# Mutating a nanobody against YedF

The target is YedF, a bacterial sulfurtransferase-like protein of selenium metabolism.

Target sequence, which may be one domain of the protein: MVMCGTDSLGSGDRELGGKLMTSFLRTLEEMGEELWQLVFVNSGVKLAIETSEVLDDLKRLERNGTTILVCGTCLTHFELLEKKQVGVTTNMLDIVTAMQLADKVINV

Starting nanobody: EVQLVESGGGQVETGGSLRLSCQASGSISSLRRVAWFRQRPGKEREFVATIRIKKDKLTYGSSVKGRFTISRDNAKSTVYLQMNSLKPEDTAVYYCYADARRSMSWGQGTQVTVSS

The two are predicted to dock like this:
């Protein structure tokens, strides 16, 4: 299970962090079916909306068997609930449940 | 969407046993994980046991390890929780959870009450 807590990989330069996040998500495709779940919370939910530069990459991950979870409370906070284009809108109960069932949780 | 129906809850004395059943609306071979959770009075929902369907791998919460056993019957599309040596602190609503590729489902819950 991989959790993305922001739309940028790491803290510091925002433009570089955005590019690193794109590269990270594209590299996750190499895990294949070993990637059980990919979870977006906080500003990370912006990666799953219609204007995201990684939308096609996320759709490929989903088609290839990864379950993508997107925090519904977070989408509502950013007024993006109707703009989500990939993944299942979920809640904190389901996210915490997935964390408890995962063999490994990678937080980025 | 997989539907889950729990059964087998009830009232039992300390030291007793119960077997909970979770019947899925489709084949459990299409599921990835099936799990039992419980919610004790005044507490958050907590993990009890899980089975990874493809790997047939079982995992238990520390408070129930050695007393509870998760198992499955593919022909009946059912996952079981055998609960032995029950204690008053096992009193809770027990929930079945399952995930598949694009869905997650919870059952309605079944009450288990362990009396002194």
């Amino acid at each position: 299970m991989v959790m993305c807590g922001t739309d940028s990989l790491g803290s510091g330069d925002r433009e570089l962090g955005g590019k690193l996040m794109t590269s990270f998500l594209r590299t996750l495709e190499e895990m294949g079916e070993e990637l059980w779940q990919l979870v977006f919370v906080n500003s990370g939910v912006k990666l799953a909306i219609e204007t995201s530069e990684v939308l096609d990459d996320l759709k490929r991950l989903e088609r290839n068997g990864t379950t993508i979870l997107v925090c519904g409370t977070c989408l509502t906070h950013f007024e993006l609930l109707e703009k989500k284009q990939v993944g299942v809108t979920t809640n904190m109960l389901d996210i915490v449940t997935a964390m408890q069932l995962a063999d490994k949780v990678i937080n980025v | 969407e997989v539907q889950l129906v729990e059964s087998g809850g009830g009232q039992v004395e300390t030291g007793g046993s119960l077997r909970l059943s979770c019947q899925a609306s489709g084949s459990i071979s299409s599921l990835r994980r099936v799990a039992w959770f419980r919610q004790r009075p005044g507490k958050e929902r907590e993990f009890v046991a899980t089975i990874r369907i493809k790997k047939d791998k079982l995992t238990y919460g520390s408070s129930v390890k050695g007393r509870f056993t998760i198992s499955r019957d593919n022909a009946k599309s059912t996952v079981y929780l055998q609960m032995n040596s029950l204690k008053p602190e096992d009193t809770a609503v027990y929930y079945c959870y399952a995930d598949a590729r694009r869905s997650m489902s919870w059952g309605q819950g079944t009450q288990v009450t362990v009396s002194s």

The site on YedF includes a helical face bearing Leu93, Asp94, Thr97 and Leu101, and strands bearing Gln37, Thr67, Leu69 and Val88. Loops contribute Glu33, Trp36, Gly65 and Asp103, and another helix supplies Glu62. Numbering is sequential along each chain, not by an antibody scheme.

All structures and outcomes are computed, not measured, with each effect judged by comparing modelled interfaces. Every mutant is built on, and compared with, the best design so far, called the incumbent.

## M104I

M104I, in CDR3, raises predicted affinity, and this mutant becomes the incumbent. Methionine and isoleucine both rest against target Leu69 and Asp94, so the contacts do not explain the gain. A less flexible hydrophobic side chain may cost less to hold in place.

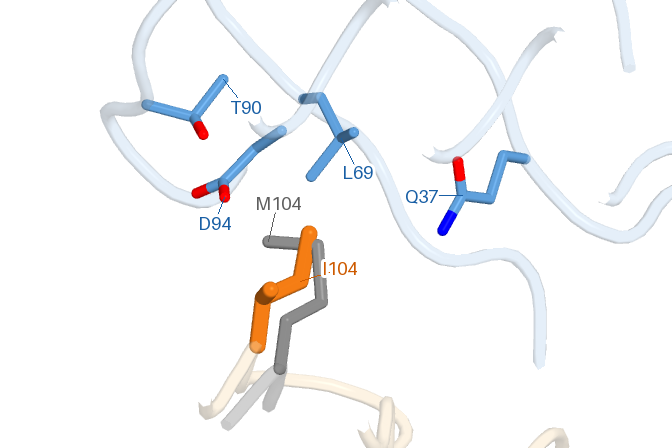
M104I beside target Leu69 and Asp94, with the old side chain gray, the new one orange and target residues blue. The close-ups each come from a single predicted structure, whose polar contacts are dashed; only those that persist from model to model count as bonds in the text.

## R102G and I104R

With R102G and I104R in CDR3, computed binding goes down, and neither is kept. Gly102 gives up the salt bridge to target Glu62. Arg104 pairs with target Asp94 but leaves Leu69, and hydrogen bonds from binder Trp106 to Asp94 and from the binder's Arg101 backbone to target Thr67 disappear. The new charge pair apparently cannot repay these losses.

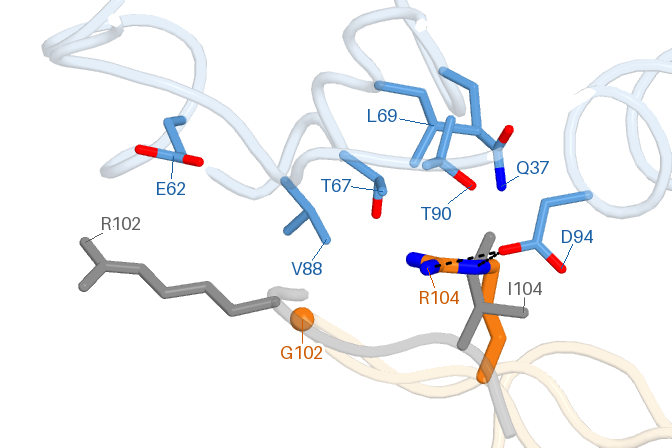
I104R and R102G with target Glu62, Thr67, Leu69 and Asp94.

## R52K

R52K, in CDR2, leaves predicted affinity about the same, so the incumbent stays. Lysine preserves the salt bridge that arginine makes with target Asp103, suggesting that either positive side chain serves.

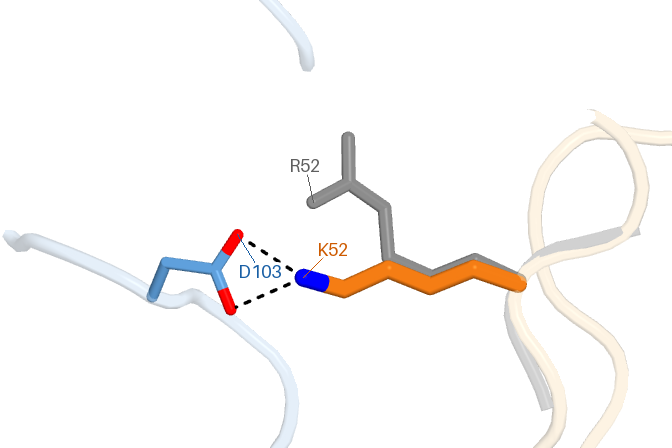
R52K beside target Asp103.

## R33Q

R33Q, in CDR1, makes little difference to computed binding and is not adopted. Arg33 lies against target Trp36, whereas Gln33 lies against Leu101. Binder Arg52 picks up Trp36 and a hydrogen bond to the Leu101 backbone. Binder Asp99 shifts from Trp36 to target Gln37, and binder Arg101 loses its bond to the target's Arg63 backbone. Gains and losses seem to cancel.

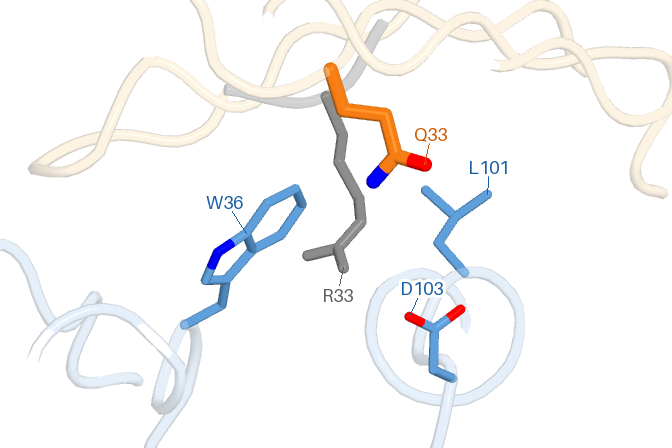
R33Q with target Trp36, Leu101 and Asp103.

## D99P and R102G

The CDR3 mutant carrying D99P and R102G is far less likely to bind, by the model, and is discarded. In the incumbent, Asp99 hydrogen-bonds to target Trp36 and Arg102 pairs with target Glu62. Neither replacement side chain can do the same, and proline may also distort the loop. The mutant cannot be placed reliably on YedF, so its contacts are unknown.

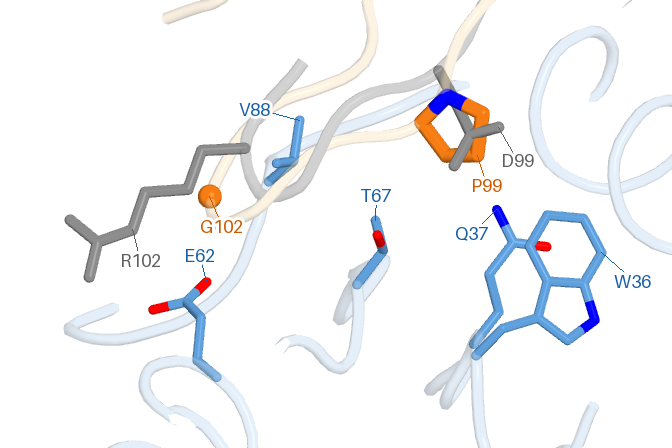
D99P and R102G with target Trp36, Gln37 and Glu62.

## Y97I and R102K

Combining Y97I and R102K in CDR3 sharply lowers predicted affinity, and the incumbent stands. No dependable binding geometry emerges. Binder Tyr97 normally covers target Thr97 and Leu101, and isoleucine may be too short to replace it. Lysine retains the charge that Arg102 offers target Glu62, making the lost ring the likelier cause, though the two effects are not separated.

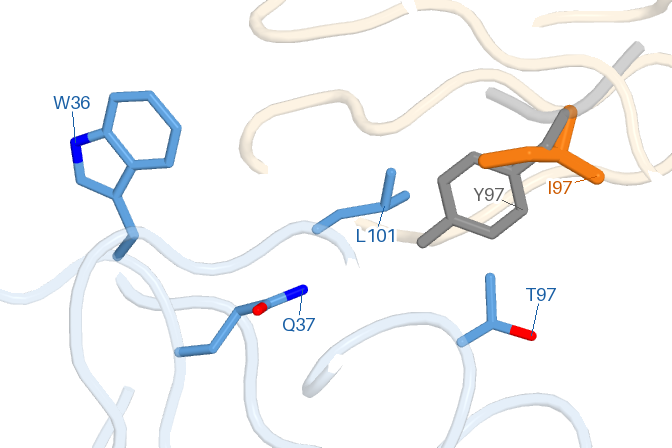
Y97I with target Trp36, Gln37, Thr97 and Leu101.

## R52N and Y97V

Computed binding falls steeply with R52N and Y97V, and both are dropped. The model finds no convincing complex. Asparagine lacks the charge for a salt bridge to target Asp103, while valine offers much less surface than tyrosine to target Thr97 and Leu101. Either loss, or both, could be responsible.

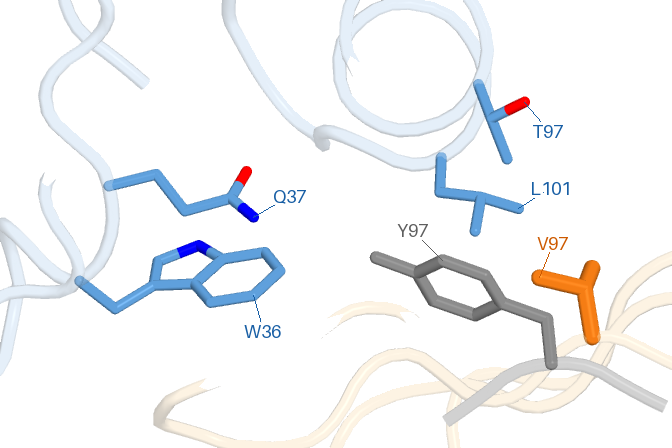
Y97V near target Thr97 and Leu101.

## R33Q and I104F

Predicted affinity is higher with R33Q and I104F, and both pass into the new incumbent. Phe104 keeps the contact with target Leu69, though not with Asp94. Position 33 again moves from target Trp36 to Leu101, and binder Arg52 engages both. Binder Lys54 gains a salt bridge to target Glu33, while binder Asp99 releases Trp36 and binder Arg32 releases the target's Gly65 backbone.

Because R33Q alone is neutral, the gain probably depends on I104F, whose broad ring may fit the hydrophobic surface at Leu69 better.

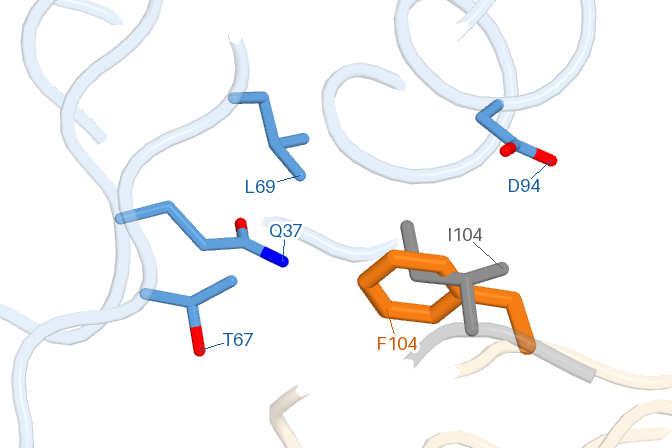
I104F with target Gln37, Thr67, Leu69 and Asp94.

## T50R and Y97R

T50R in CDR2, together with Y97R, makes the nanobody less likely to bind, by the model, so the incumbent remains. Arg97 still lies along target Thr97 and Leu101. Arg50 keeps threonine's contact with Leu101 and adds a hydrogen bond to its backbone. Elsewhere, binder Arg32 changes hydrogen-bond partners and Lys54 loses target Glu33. Placing two charges against a leucine plausibly costs more in lost hydration than the new bonds return.

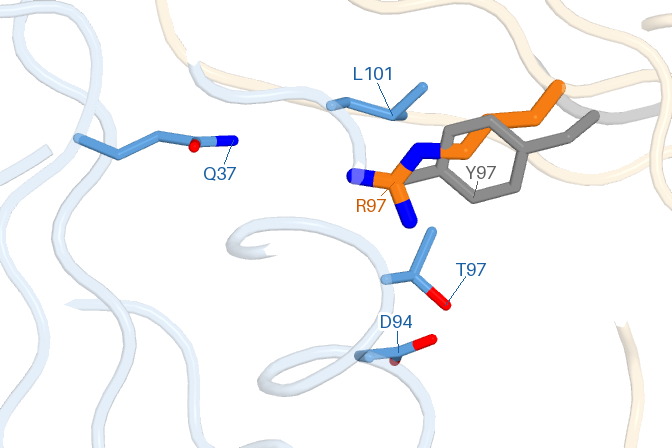
Y97R with target Asp94, Thr97 and Leu101.

## R32S and R102W

With R32S in CDR1 and R102W in CDR3, predicted affinity is much lower, and the pair is rejected. In the incumbent, Arg32 leans on target Trp36 and hydrogen-bonds to its backbone and to Thr67, while Arg102 reaches target Glu62 and Val88. Serine lacks the reach, and tryptophan replaces a flexible charge with rigid bulk. The mutant's placement is too uncertain to show which matters more.

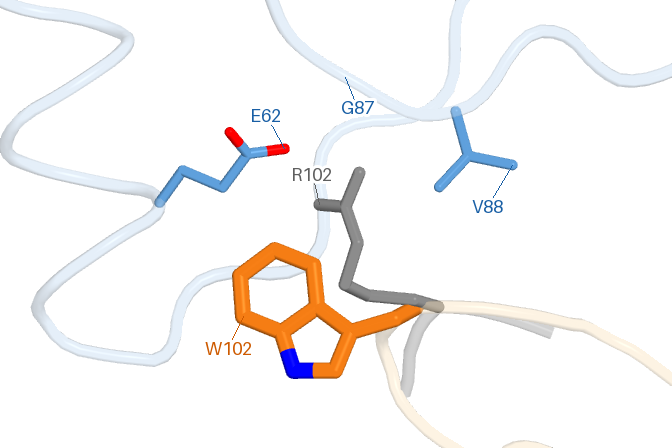
R102W with target Glu62, Gly87 and Val88.

## R52K and D99G

R52K with D99G lowers computed binding and is not carried forward. Lys52 holds target Asp103 and the Leu101 backbone but loses arginine's contact with Trp36. Asp99 only grazes target Gln37, and Gly99 has no lasting partner. Since R52K is neutral in the earlier background, a loosened CDR3 is a reasonable suspect, although the lost Trp36 contact may also count.

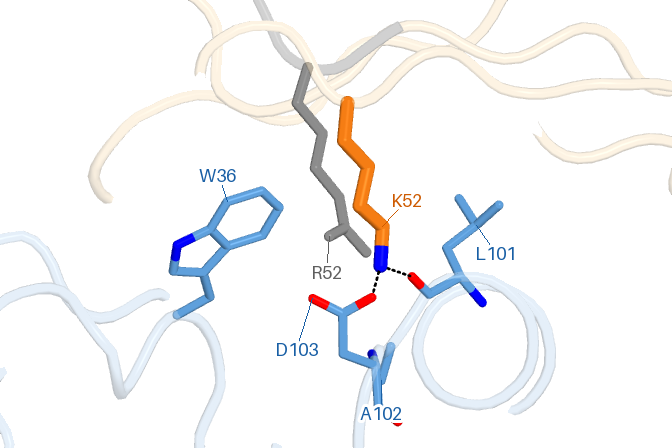
R52K with target Trp36, Leu101 and Asp103.

## D99L and R102G

D99L with R102G raises computed binding, giving a new incumbent. Where aspartate hardly reaches the target, Leu99 fits against Trp36, Gln37 and Thr67. Gly102 surrenders arginine's contacts with target Glu62 and Val88, but its backbone hydrogen-bonds to the Gly65 backbone and to Thr67. Binder Arg32 replaces Lys54 as the partner of target Glu33.

The leucine probably supplies nonpolar packing while the glycine lets the loop lie close to the target. R102G also appears in two earlier mutants with lower predicted affinity, so the outcome of a pair says little about either member alone.

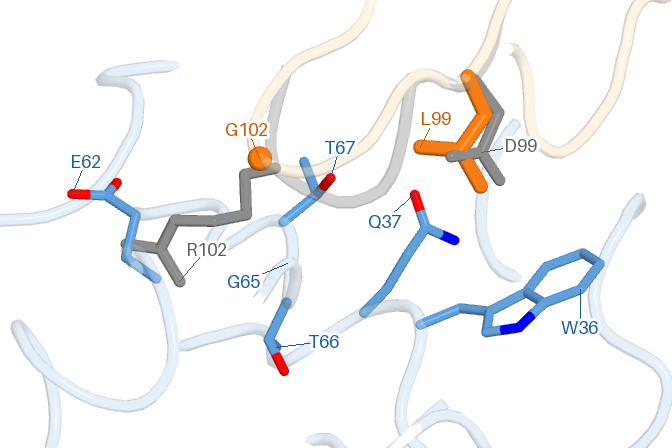
R102G and D99L with target Trp36, Gln37, Gly65 and Thr67, the old binder laid onto the new pose.

## R52I and G102N

The mutant with R52I and G102N has lower predicted affinity and is set aside. Ile52 only brushes target Trp36 and Asp103, without the salt bridge or the hydrogen bond to the Leu101 backbone. Asn102 touches target Glu62 and Gly65 and bonds to the Glu62 backbone, but glycine's backbone hydrogen bonds are gone. Both changes may contribute.

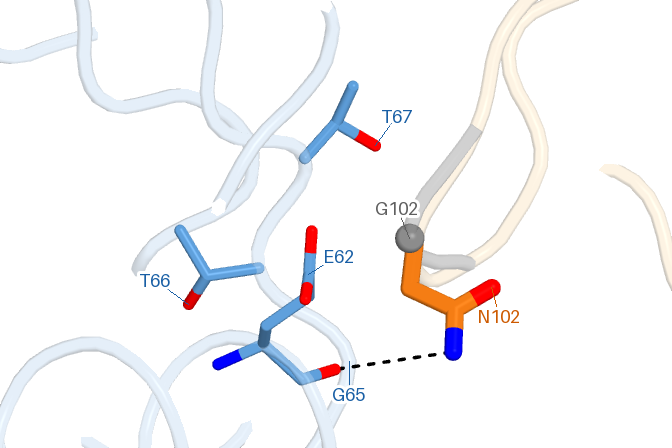
G102N with target Glu62, Gly65, Thr66 and Thr67.

## G102L

G102L alone sends computed binding far down, so glycine stays. Leu102 touches target Glu62 but loses the backbone bonds to Gly65 and Thr67. The disturbance spreads: binder Leu99 and Ala100 both let go of Thr67, although the binder's Arg101 backbone gains it, and binder Arg32 loses target Glu33. In this loop arrangement, a bulky side chain appears to prevent close backbone contact.

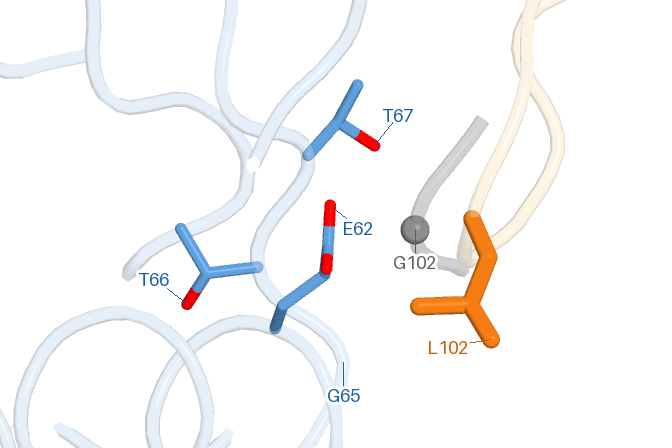
G102L with target Glu62, Gly65 and Thr67.

## Q33D and A100D

Introducing Q33D in CDR1 and A100D in CDR3 makes binding much less likely, by the model, and neither is retained. Asp33 loses glutamine's contact with target Leu101, and Asp100 loses alanine's backbone bond to target Thr67. Binder Leu99 leaves target Trp36, and the salt bridges from binder Arg32 and Arg101 to target Glu33 break. Added negative charge probably suits this acidic and hydrophobic surface poorly.

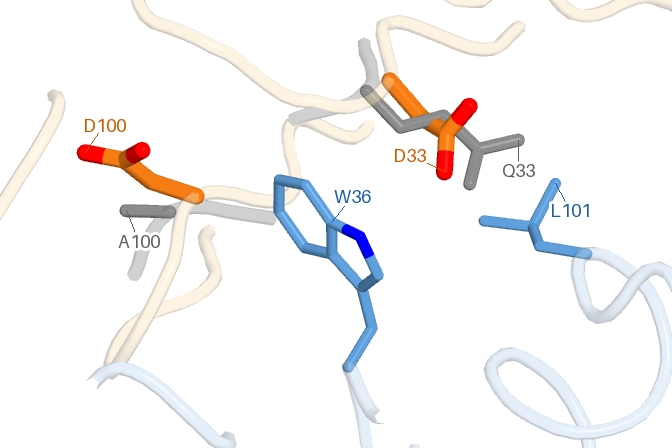
Q33D and A100D with target Trp36 and Leu101.

## R52K and K57E

Predicted affinity is essentially unchanged by R52K and K57E in CDR2, and the incumbent is kept. Lys52 retains target Trp36 and the Asp103 salt bridge, though not the bond to the Leu101 backbone. Lys57 scarcely reaches Asp103 and Glu57 makes no stable contact, so this position seems peripheral enough to tolerate a charge reversal.

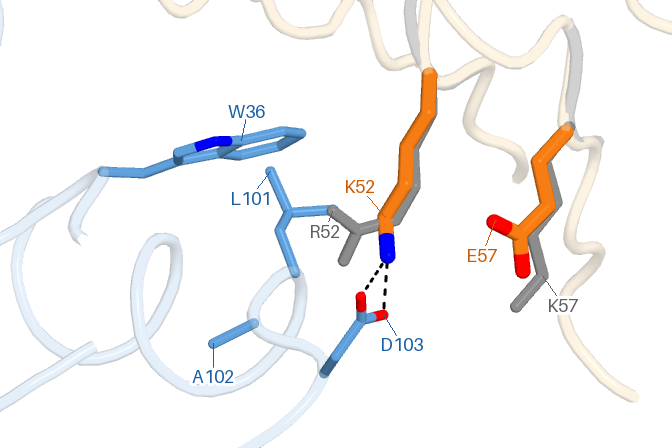
R52K and K57E with target Trp36, Leu101 and Asp103.

## Y97G and R101Y

Y97G and R101Y, both in CDR3, cause a large drop in computed binding and are discarded. No trustworthy complex is predicted. Glycine removes the ring covering target Thr97 and Leu101. Tyrosine removes the charge with which Arg101, lying against target Gly65, pairs with Glu33. The result fits a need for bulk at binder position 97 without isolating it.

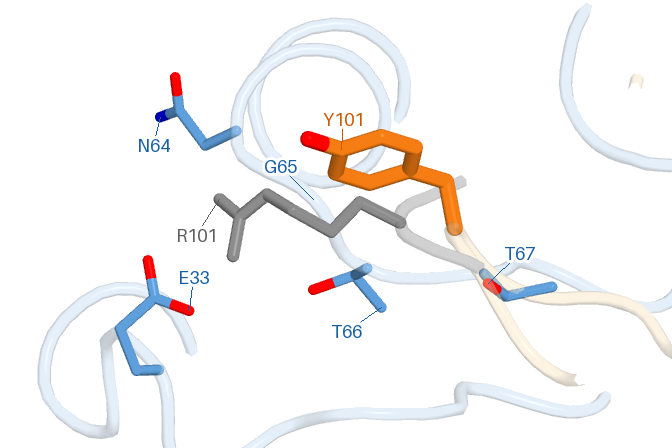
R101Y with target Glu33 and Gly65, the mutant laid onto the earlier design's pose.

## R32Y and R52L

With R32Y and R52L, predicted affinity is far lower, and the incumbent holds. Tyr32 preserves the contact with target Trp36 and the hydrogen bond to the Gly65 backbone, and Leu52 also touches Trp36. The salt bridges to target Glu33 and Asp103 are missing, as is the bond to the Leu101 backbone. Packing alone apparently cannot replace these polar interactions.

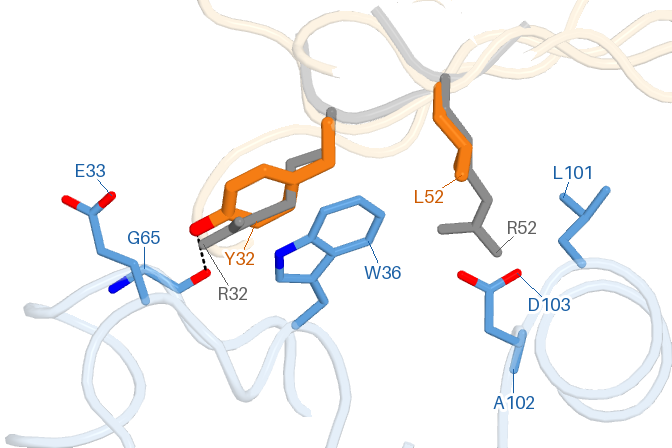
R32Y and R52L with target Glu33, Trp36, Gly65 and Asp103.

## The design with R33Q, D99L, R102G and M104F

The best design overall is the incumbent formed by adding D99L and R102G to the nanobody already carrying Gln33 and Phe104. Its predicted affinity is far higher than that of the start, and its interface is modelled with confidence.

Final sequence: EVQLVESGGGQVETGGSLRLSCQASGSISSLRQVAWFRQRPGKEREFVATIRIKKDKLTYGSSVKGRFTISRDNAKSTVYLQMNSLKPEDTAVYYCYALARGSFSWGQGTQVTVSS

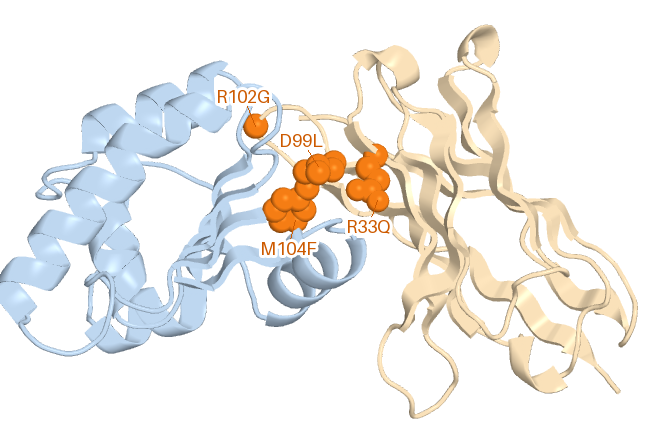
The final complex, with the target pale blue, the binder pale orange and side chains that differ from the start as orange spheres.

## What YedF wants from a binder

The predictions favor a largely nonpolar cover for target Thr97 and Leu101, supplied by binder Tyr97 with Ala35, Phe37, Phe47, Thr50 and Trp106. They also favor a hydrophobic residue at binder position 104 against target Leu69, with phenylalanine the best of those tried.

Within CDR3, they favor Leu99 together with Gly102. The leucine meets target Trp36, while the backbones of binder residues 100, 102 and 103 hydrogen-bond to target Thr67. Positive side chains complete the modelled interface: binder Arg32 and Arg101 for target Glu33, and arginine or lysine at binder position 52 for target Asp103.

The clearest thing to avoid is bulk at position 102 once the loop lies this way. On the evidence of paired mutations only, the predictions also disfavor shrinking Tyr97, removing positive charge at 32, 52 or 101, placing arginine at 50, 97 or 104, placing proline or glycine at 99, and adding aspartate at 33 and 100 of the binder.